The starting design is a nanobody that lays its three binding loops, CDR1 to CDR3, across the helices of a phage protein from Enterobacteriaceae. Every structure and outcome here is computed, and none is measured.

Target sequence: MNKNTYDTIYSLINYYEDDYLLPLNRAELEAYKENTPAALNEAFKHWDLAVCAFEHLSKRVEMLCKRENAYLTADQIWELSNWIEDIESDIRYVGDGLVELAQRLGAITEE

Starting nanobody: QVQLQESGGGLVQAGGSLRLSCAASGRRLSTKNVGWYRQAPGKEREFVATILFDGSTIYADSVKGRFTISRDNAKNTVYLQMNSLKPEDTAVYYCAAARRYSVYDITEPEAYRYWGQGTQVTVSS

Numbering is sequential along each chain, not an antibody scheme. In CDR1, the Gly26 backbone hydrogen-bonds to target Tyr10, Arg27 lies against target Trp83 and pairs with Asp86, and Arg28 engages target Asn14, Glu17 and Asp18. In CDR2, Phe53 nestles among target Leu22, Asn25, Arg26 and Leu29. In CDR3, Arg99 meets target Asp86, Ser89 and Asp90, Val103 and Tyr104 rest on target Tyr32, and Tyr114 hydrogen-bonds to target Asp86. Each variant makes its swaps in the binder, beginning from the running best, and is judged against it.

## Variant 1

What happens on swapping arginine 27 to asparagine and valine 103 to isoleucine?

The modelled interface deteriorates. No reliable pose emerges, so the new contacts are unknown. Short, neutral asparagine cannot reproduce Arg27's salt bridge to target Asp86, a plausible cost.

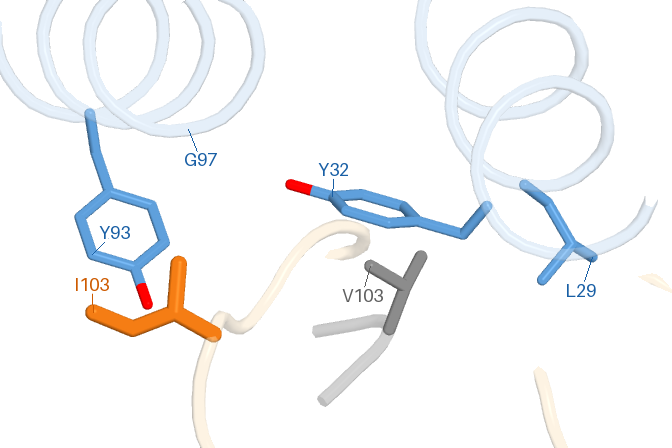
Valine 103 to isoleucine, overlaid on the earlier pose, with the old side chain gray, the new one orange and target Leu29, Tyr32 and Tyr93 blue. In every panel, a dashed line is a polar contact in that particular model; the text follows the consensus of the predictions, so the two can differ.

## Variant 2

How do arginine 27 to tyrosine and arginine 99 to leucine fare?

They are predicted to impair binding, and the binder's placement becomes uncertain. Both arginines paired with target Asp86, so this acidic patch probably suffers from losing two positive partners.

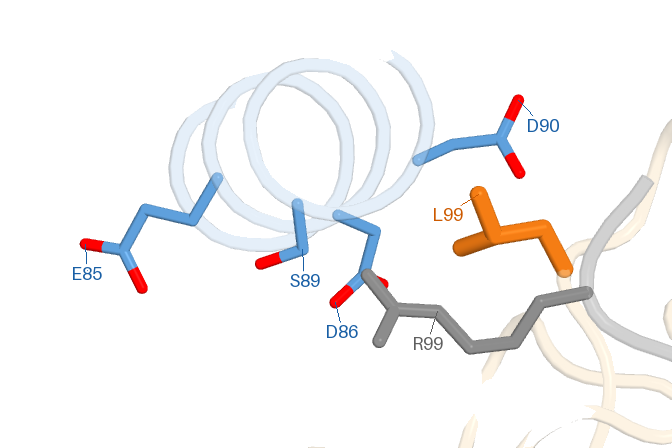
Arginine 99 to leucine, near target Asp86, Ser89 and Asp90.

## Variant 3

What about leucine 29 to isoleucine in CDR1 and tyrosine 101 to valine in CDR3?

The modelled interface improves, and both swaps carry forward. Binder position 29 has no stable contact before or after. Tyr101 grazed target Asn25 and Glu28, while valine grazes only Glu28, and Arg99 loses its hydrogen bond to target Ser89. These contacts do not explain the gain.

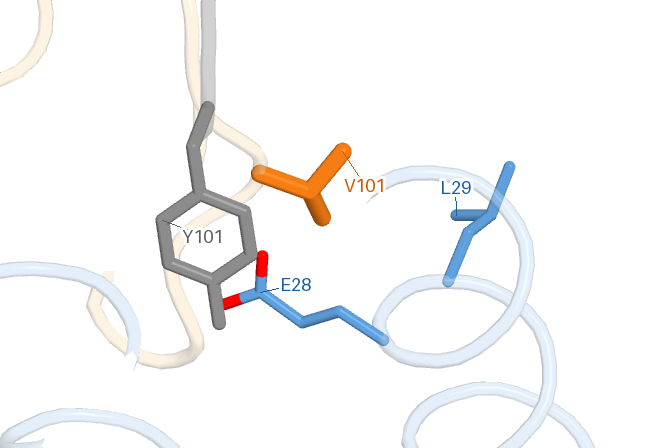
Tyrosine 101 to valine, overlaid on the new pose, near target Glu28 and Leu29.

## Variant 4

What follows from threonine 31 to serine and valine 101 to tryptophan?

Expected affinity falls sharply. Both original residues only brushed the target, Val101 at target Glu28. Bulky tryptophan may crowd CDR3, though without a trustworthy pose this is conjecture.

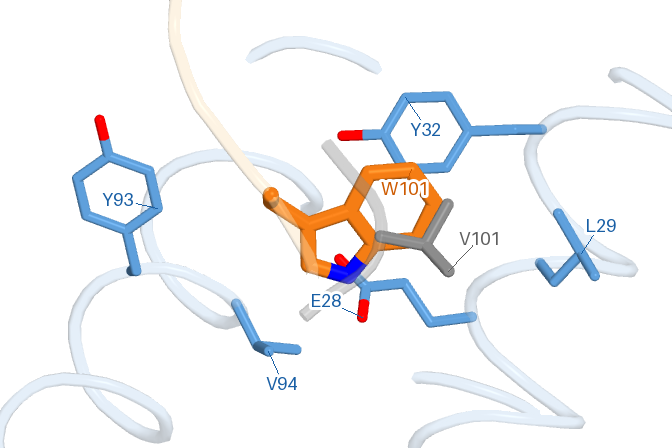
Valine 101 to tryptophan, near target Glu28, Tyr32 and Tyr93.

## Variant 5

How does CDR3 respond to valine 103 to aspartate and tyrosine 114 to histidine?

The modelled interface deteriorates greatly, with no dependable pose. Aspartate puts a charge where valine offered target Tyr32 a nonpolar surface, and the shorter histidine may miss Tyr114's hydrogen bond to target Asp86.

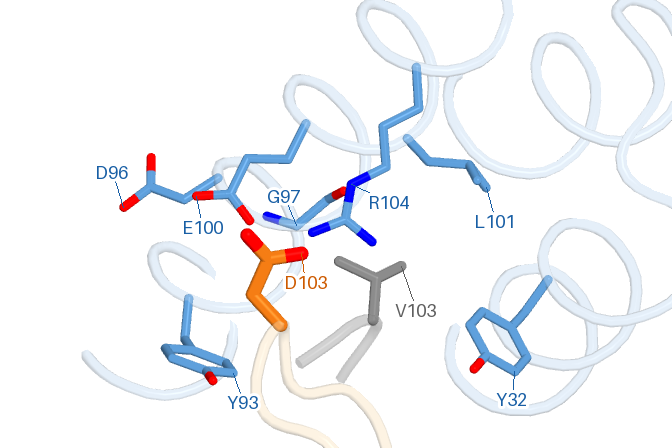
Valine 103 to aspartate, overlaid on the earlier pose, near target Tyr32, Asp96 and Glu100.

## Variant 6

What comes of isoleucine 58 to asparagine in CDR2 and alanine 98 to serine in CDR3?

The pair is predicted to improve binding and joins the running best. Neither position holds a lasting target contact, before or after. Yet binder Arg99 now lies against target Glu17 and Leu21, and binder Arg113 gains a salt bridge to target Asp90, suggesting an indirect effect on loop shape.

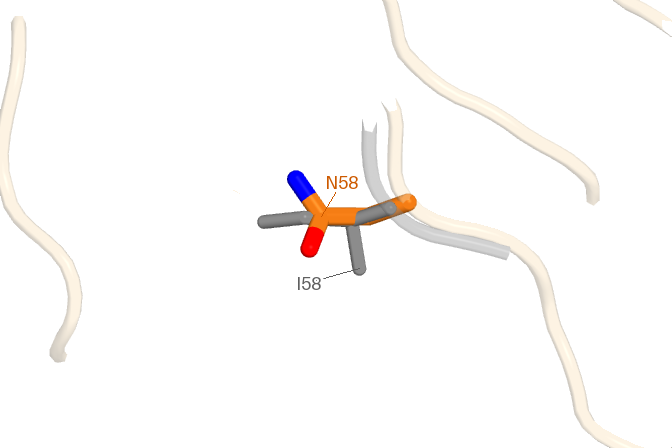
Isoleucine 58 to asparagine, with no target residue close enough to draw.

## Variant 7

Where do arginine 27 to tyrosine and tyrosine 104 to tryptophan lead?

They are expected to reduce affinity greatly, and the pose is unresolved. Tyrosine might still lean on target Trp83 but cannot form a salt bridge with Asp86. Tryptophan also enlarges a ring that rested on target Tyr32, so either swap could contribute.

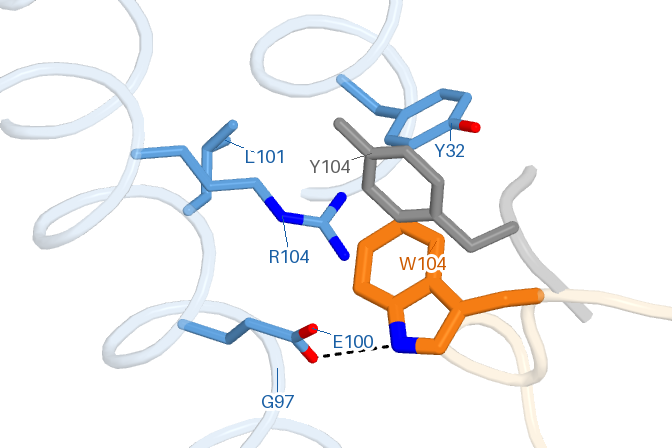
Tyrosine 104 to tryptophan, near target Tyr32, Glu100 and Arg104.

## Variant 8

What if arginine 27 to tyrosine comes with aspartate 54 to glutamate in CDR2?

Predicted binding is severely impaired, leaving no credible pose. Asp54 only skimmed target Arg26 and Leu29, and glutamate keeps its charge, so suspicion falls more on removing Arg27 from target Trp83 and Asp86.

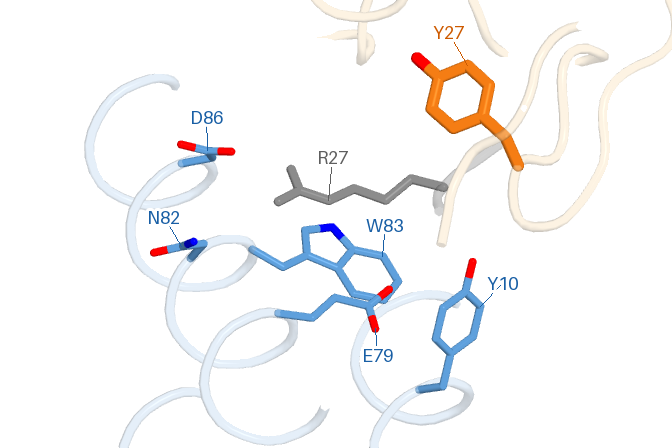
Arginine 27 to tyrosine, near target Tyr10, Trp83 and Asp86.

## Variant 9

How do arginine 28 to glutamate, phenylalanine 53 to asparagine, tyrosine 104 to aspartate and arginine 113 to serine act together?

The modelled interface deteriorates badly, and the binder cannot be placed reliably. Glutamate would probably repel Arg28's partners, target Glu17 and Asp18. The other swaps remove two packing rings and the charge that paired with target Asp86 and Asp90.

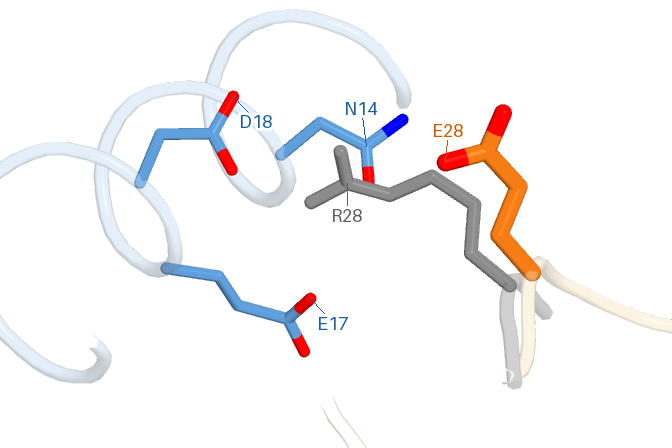
Arginine 28 to glutamate, overlaid on the earlier pose, near target Asn14, Glu17 and Asp18.

## Variant 10

What results from phenylalanine 53 to glutamate, arginine 99 to asparagine, arginine 100 to lysine and serine 102 to arginine?

A large reduction in affinity is expected, with no settled pose. Glutamate seems ill suited to Phe53's place against target Leu22 and Leu29, and asparagine forfeits Arg99's salt bridge to target Glu17. Lysine keeps the charge that Arg100 offered target Asp90, but its own effect cannot be separated out.

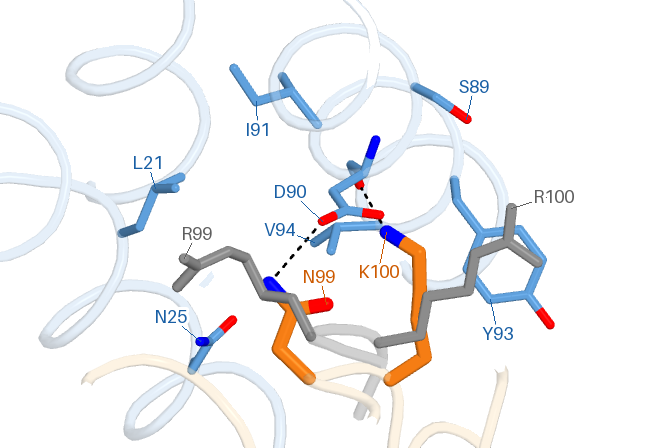
Arginine 99 to asparagine and arginine 100 to lysine, near target Leu21, Asp90 and Tyr93.

## Variant 11

What about lysine 32 to tyrosine in CDR1, with valine 103 to isoleucine, glutamate 108 to alanine and proline 109 to alanine in CDR3?

The modelled interface improves greatly, and all four enter the running best. Ile103 keeps valine's contact with target Tyr32 and, one carbon larger, also reaches target Glu100 and Leu101. The binder's new Tyr32 grazes target Glu17 and Trp83, where lysine had no stable contact, while positions 108 and 109 still have none.

Binder Arg100 also gains a hydrogen bond to target Ser89, and Val101 settles against target Tyr32, although Gln1 leaves target Trp78. Fuller CDR3 packing may explain the gain, but no single swap can claim it. Isoleucine also appeared in variant 1, where losing Arg27 may have masked a benefit.

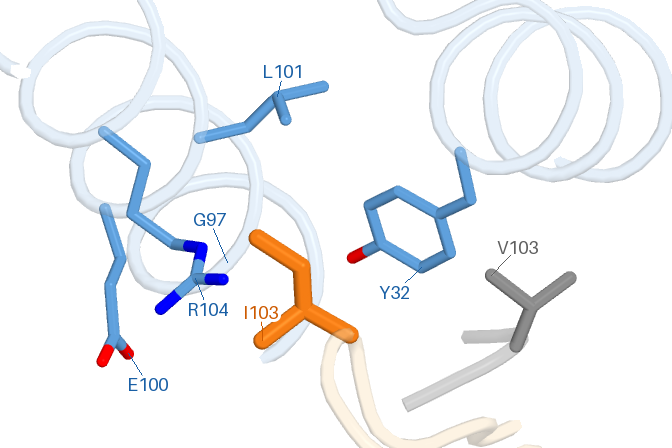
Valine 103 to isoleucine, overlaid on the new pose, near target Tyr32, Glu100 and Leu101.

## Variant 12

What do valine 101 to arginine and arginine 113 to aspartate do?

They are predicted to impair binding. In a shifted pose, Arg101 trades valine's packing against target Tyr32 for a salt bridge to Asp90, while Asp113 loses the hold on target Asp86, Ser89 and Asp90. One new charge pair apparently cannot replace that network.

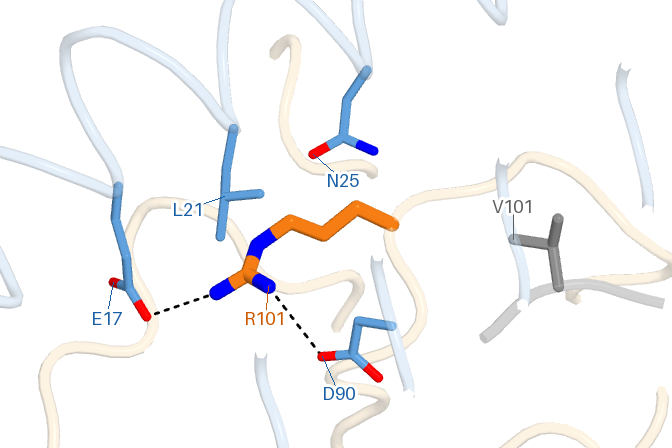
Valine 101 to arginine, overlaid on the new pose, near target Glu17, Leu21 and Asp90.

## Variant 13

How do arginine 99 to serine and serine 102 to glycine turn out?

Expected affinity drops steeply. Ser99 hydrogen-bonds to target Asp90, and the Gly102 backbone to target Glu28. These bonds seem poor compensation for Arg99's contacts with target Glu17 and Leu21, especially as neighboring CDR3 contacts also disappear.

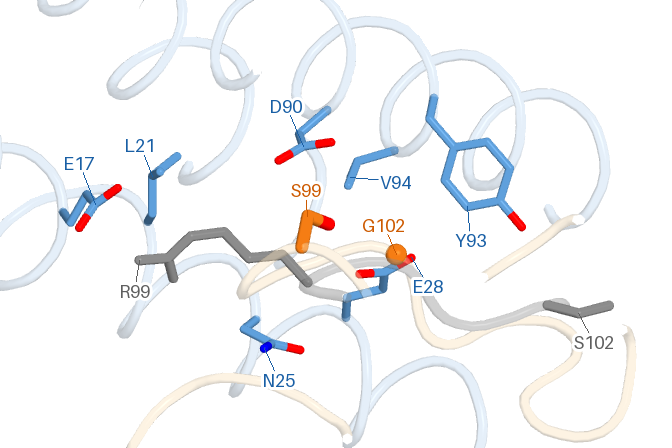
Arginine 99 to serine and serine 102 to glycine, near target Glu17, Glu28 and Asp90.

## Variant 14

What happens with arginine 27 to threonine, arginine 99 to tyrosine, arginine 100 to phenylalanine and arginine 113 to asparagine?

The modelled interface deteriorates severely. Tyr99 lies against target Leu21 and Asp90, and Phe100 finds a broad patch including target Leu24 and Val94, but Thr27 and Asn113 make only glancing contact. The new packing appears unable to repay the lost salt bridges to target Glu17, Asp86 and Asp90.

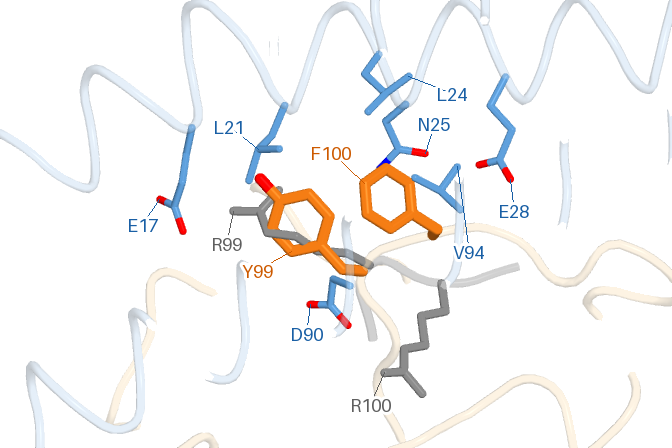
Arginine 100 to phenylalanine and arginine 99 to tyrosine, near target Leu21, Leu24 and Asp90.

## Variant 15

What follows threonine 31 to serine, tyrosine 32 to arginine, phenylalanine 53 to tryptophan and arginine 99 to glutamate?

This set is predicted to impair binding greatly and yields no convincing pose. Glu99 may repel target Glu17, formerly its position's salt-bridge partner, and tryptophan may be too large for Phe53's site by target Leu22 and Leu29.

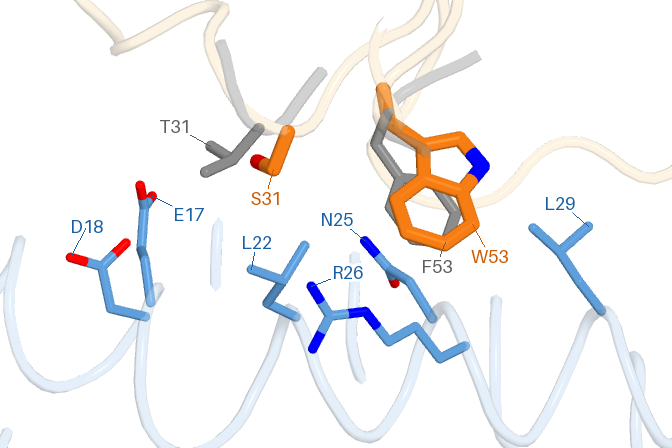
Phenylalanine 53 to tryptophan and threonine 31 to serine, near target Asp18, Leu22 and Leu29.

## Variant 16

How do arginine 27 to phenylalanine and leucine 52 to phenylalanine fare?

Much lower affinity is expected, and the placement is unclear. A ring at 27 might suit target Trp83 but offers Asp86 no charge. In CDR2, the added bulk could disturb the fit Leu52 had against target Leu29.

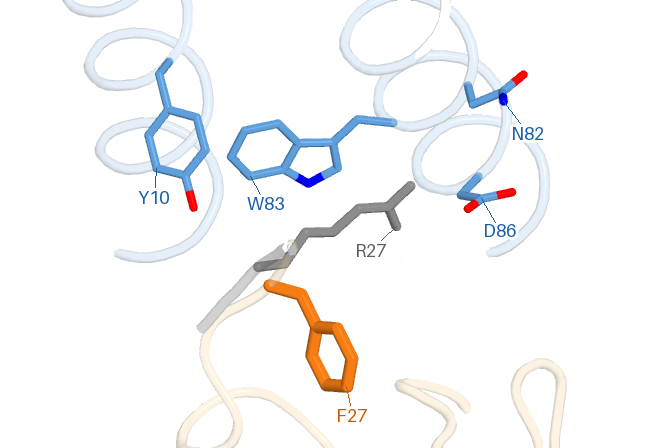
Arginine 27 to phenylalanine, near target Tyr10, Trp83 and Asp86.

## Variant 17

Where do threonine 31 to valine, arginine 99 to leucine, serine 102 to aspartate and arginine 113 to asparagine take the design?

The modelled interface deteriorates sharply, and the binder shifts. Val31, Leu99 and Asn113 find packing partners, including target Leu22, Leu21 and Tyr93 respectively. However, both arginines' salt bridges vanish, and Asp102 sits near the like-charged target Glu100. These costs probably outweigh the gains.

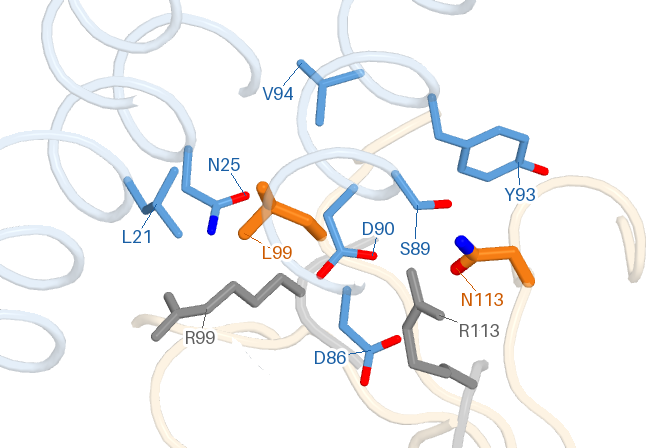
Arginine 99 to leucine and arginine 113 to asparagine, near target Leu21, Asp90 and Tyr93.

## Variant 18

What comes of asparagine 33 to proline, glycine 55 to aspartate, arginine 99 to asparagine and aspartate 105 to glycine?

Predicted binding is heavily impaired. The pose moves, Asn99 hydrogen-bonds to target Asp86 in place of arginine's pairing with Glu17, and binder Arg100 loses its bonds to target Ser89 and Asp90. The other three positions lack stable contacts either way, though proline and glycine swaps could reshape the loops.

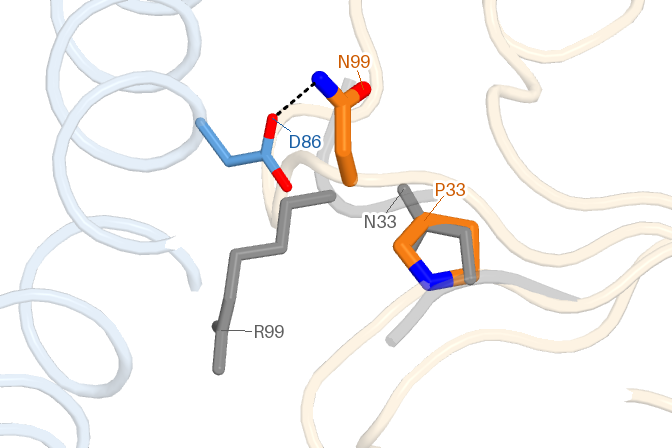
Arginine 99 to asparagine and asparagine 33 to proline, overlaid on the new pose, with target Asp86.

## Variant 19

What results from arginine 27 to serine, arginine 100 to glutamate, tyrosine 104 to histidine and arginine 113 to glutamine?

They are expected to reduce affinity greatly, with no reliable pose. Target Asp86 and Asp90 lose their arginine partners, and the new glutamate probably adds repulsion. Histidine may also miss Tyr104's hydrogen bond to target Glu100.

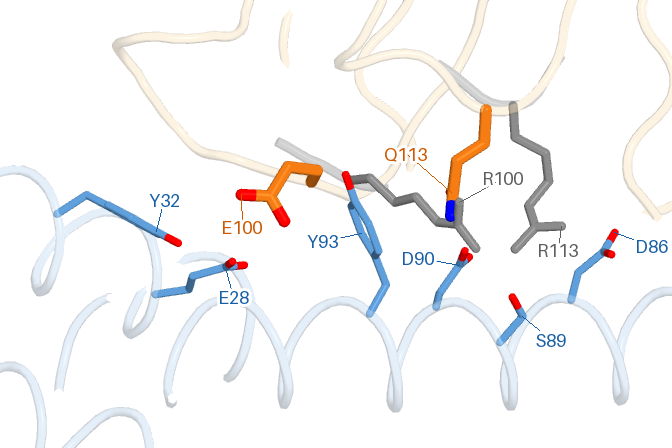
Arginine 100 to glutamate and arginine 113 to glutamine, near target Asp86, Ser89 and Asp90.

## The resulting design

The overall best is variant 11, with a modelled interface far better than the starting one. It carries Ile29 and Val101 from variant 3, Asn58 and Ser98 from variant 6, and its own Tyr32, Ile103, Ala108 and Ala109.

Final nanobody: QVQLQESGGGLVQAGGSLRLSCAASGRRISTYNVGWYRQAPGKEREFVATILFDGSTNYADSVKGRFTISRDNAKNTVYLQMNSLKPEDTAVYYCAASRRVSIYDITAAEAYRYWGQGTQVTVSS

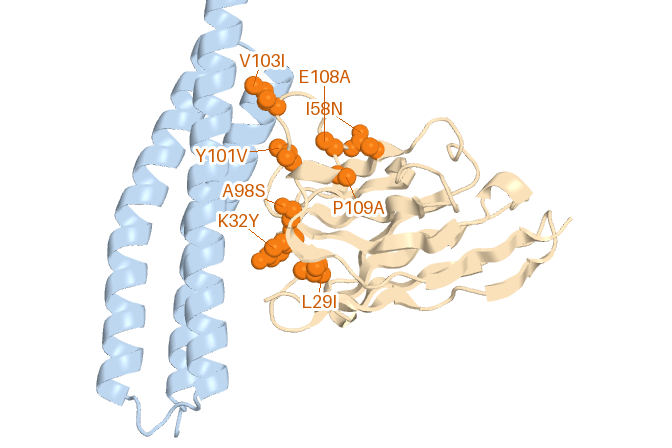
The final complex, with the target pale blue, the binder pale orange and side chains that differ from the start as orange spheres.

Because swaps always came in groups, preferences at single positions are inferences. Above all, the predictions favor arginines facing the target's acids: binder Arg27 at target Asp86 and Trp83, Arg28 at target Glu17 and Asp18, Arg99 at target Glu17 and Leu21, and Arg100 and Arg113 around target Ser89 and Asp90. Arginine supplies charge, hydrogen bonds and a long packing surface at once. The binder's Gly26 backbone and Tyr114 add hydrogen bonds to target Tyr10 and Asp86.

They also favor well-sized nonpolar and aromatic side chains: binder Leu52 and Phe53 around target Leu29, Val101 and Ile103 on target Tyr32, and Tyr104 against target Glu100 and Arg104. Gains came from variants that kept the arginines and changed peripheral loop positions or modestly extended existing packing. The predictions argue against trading those arginines for neutral or acidic residues, placing acids near the target's own, and putting charged or much bulkier side chains into the nonpolar contacts.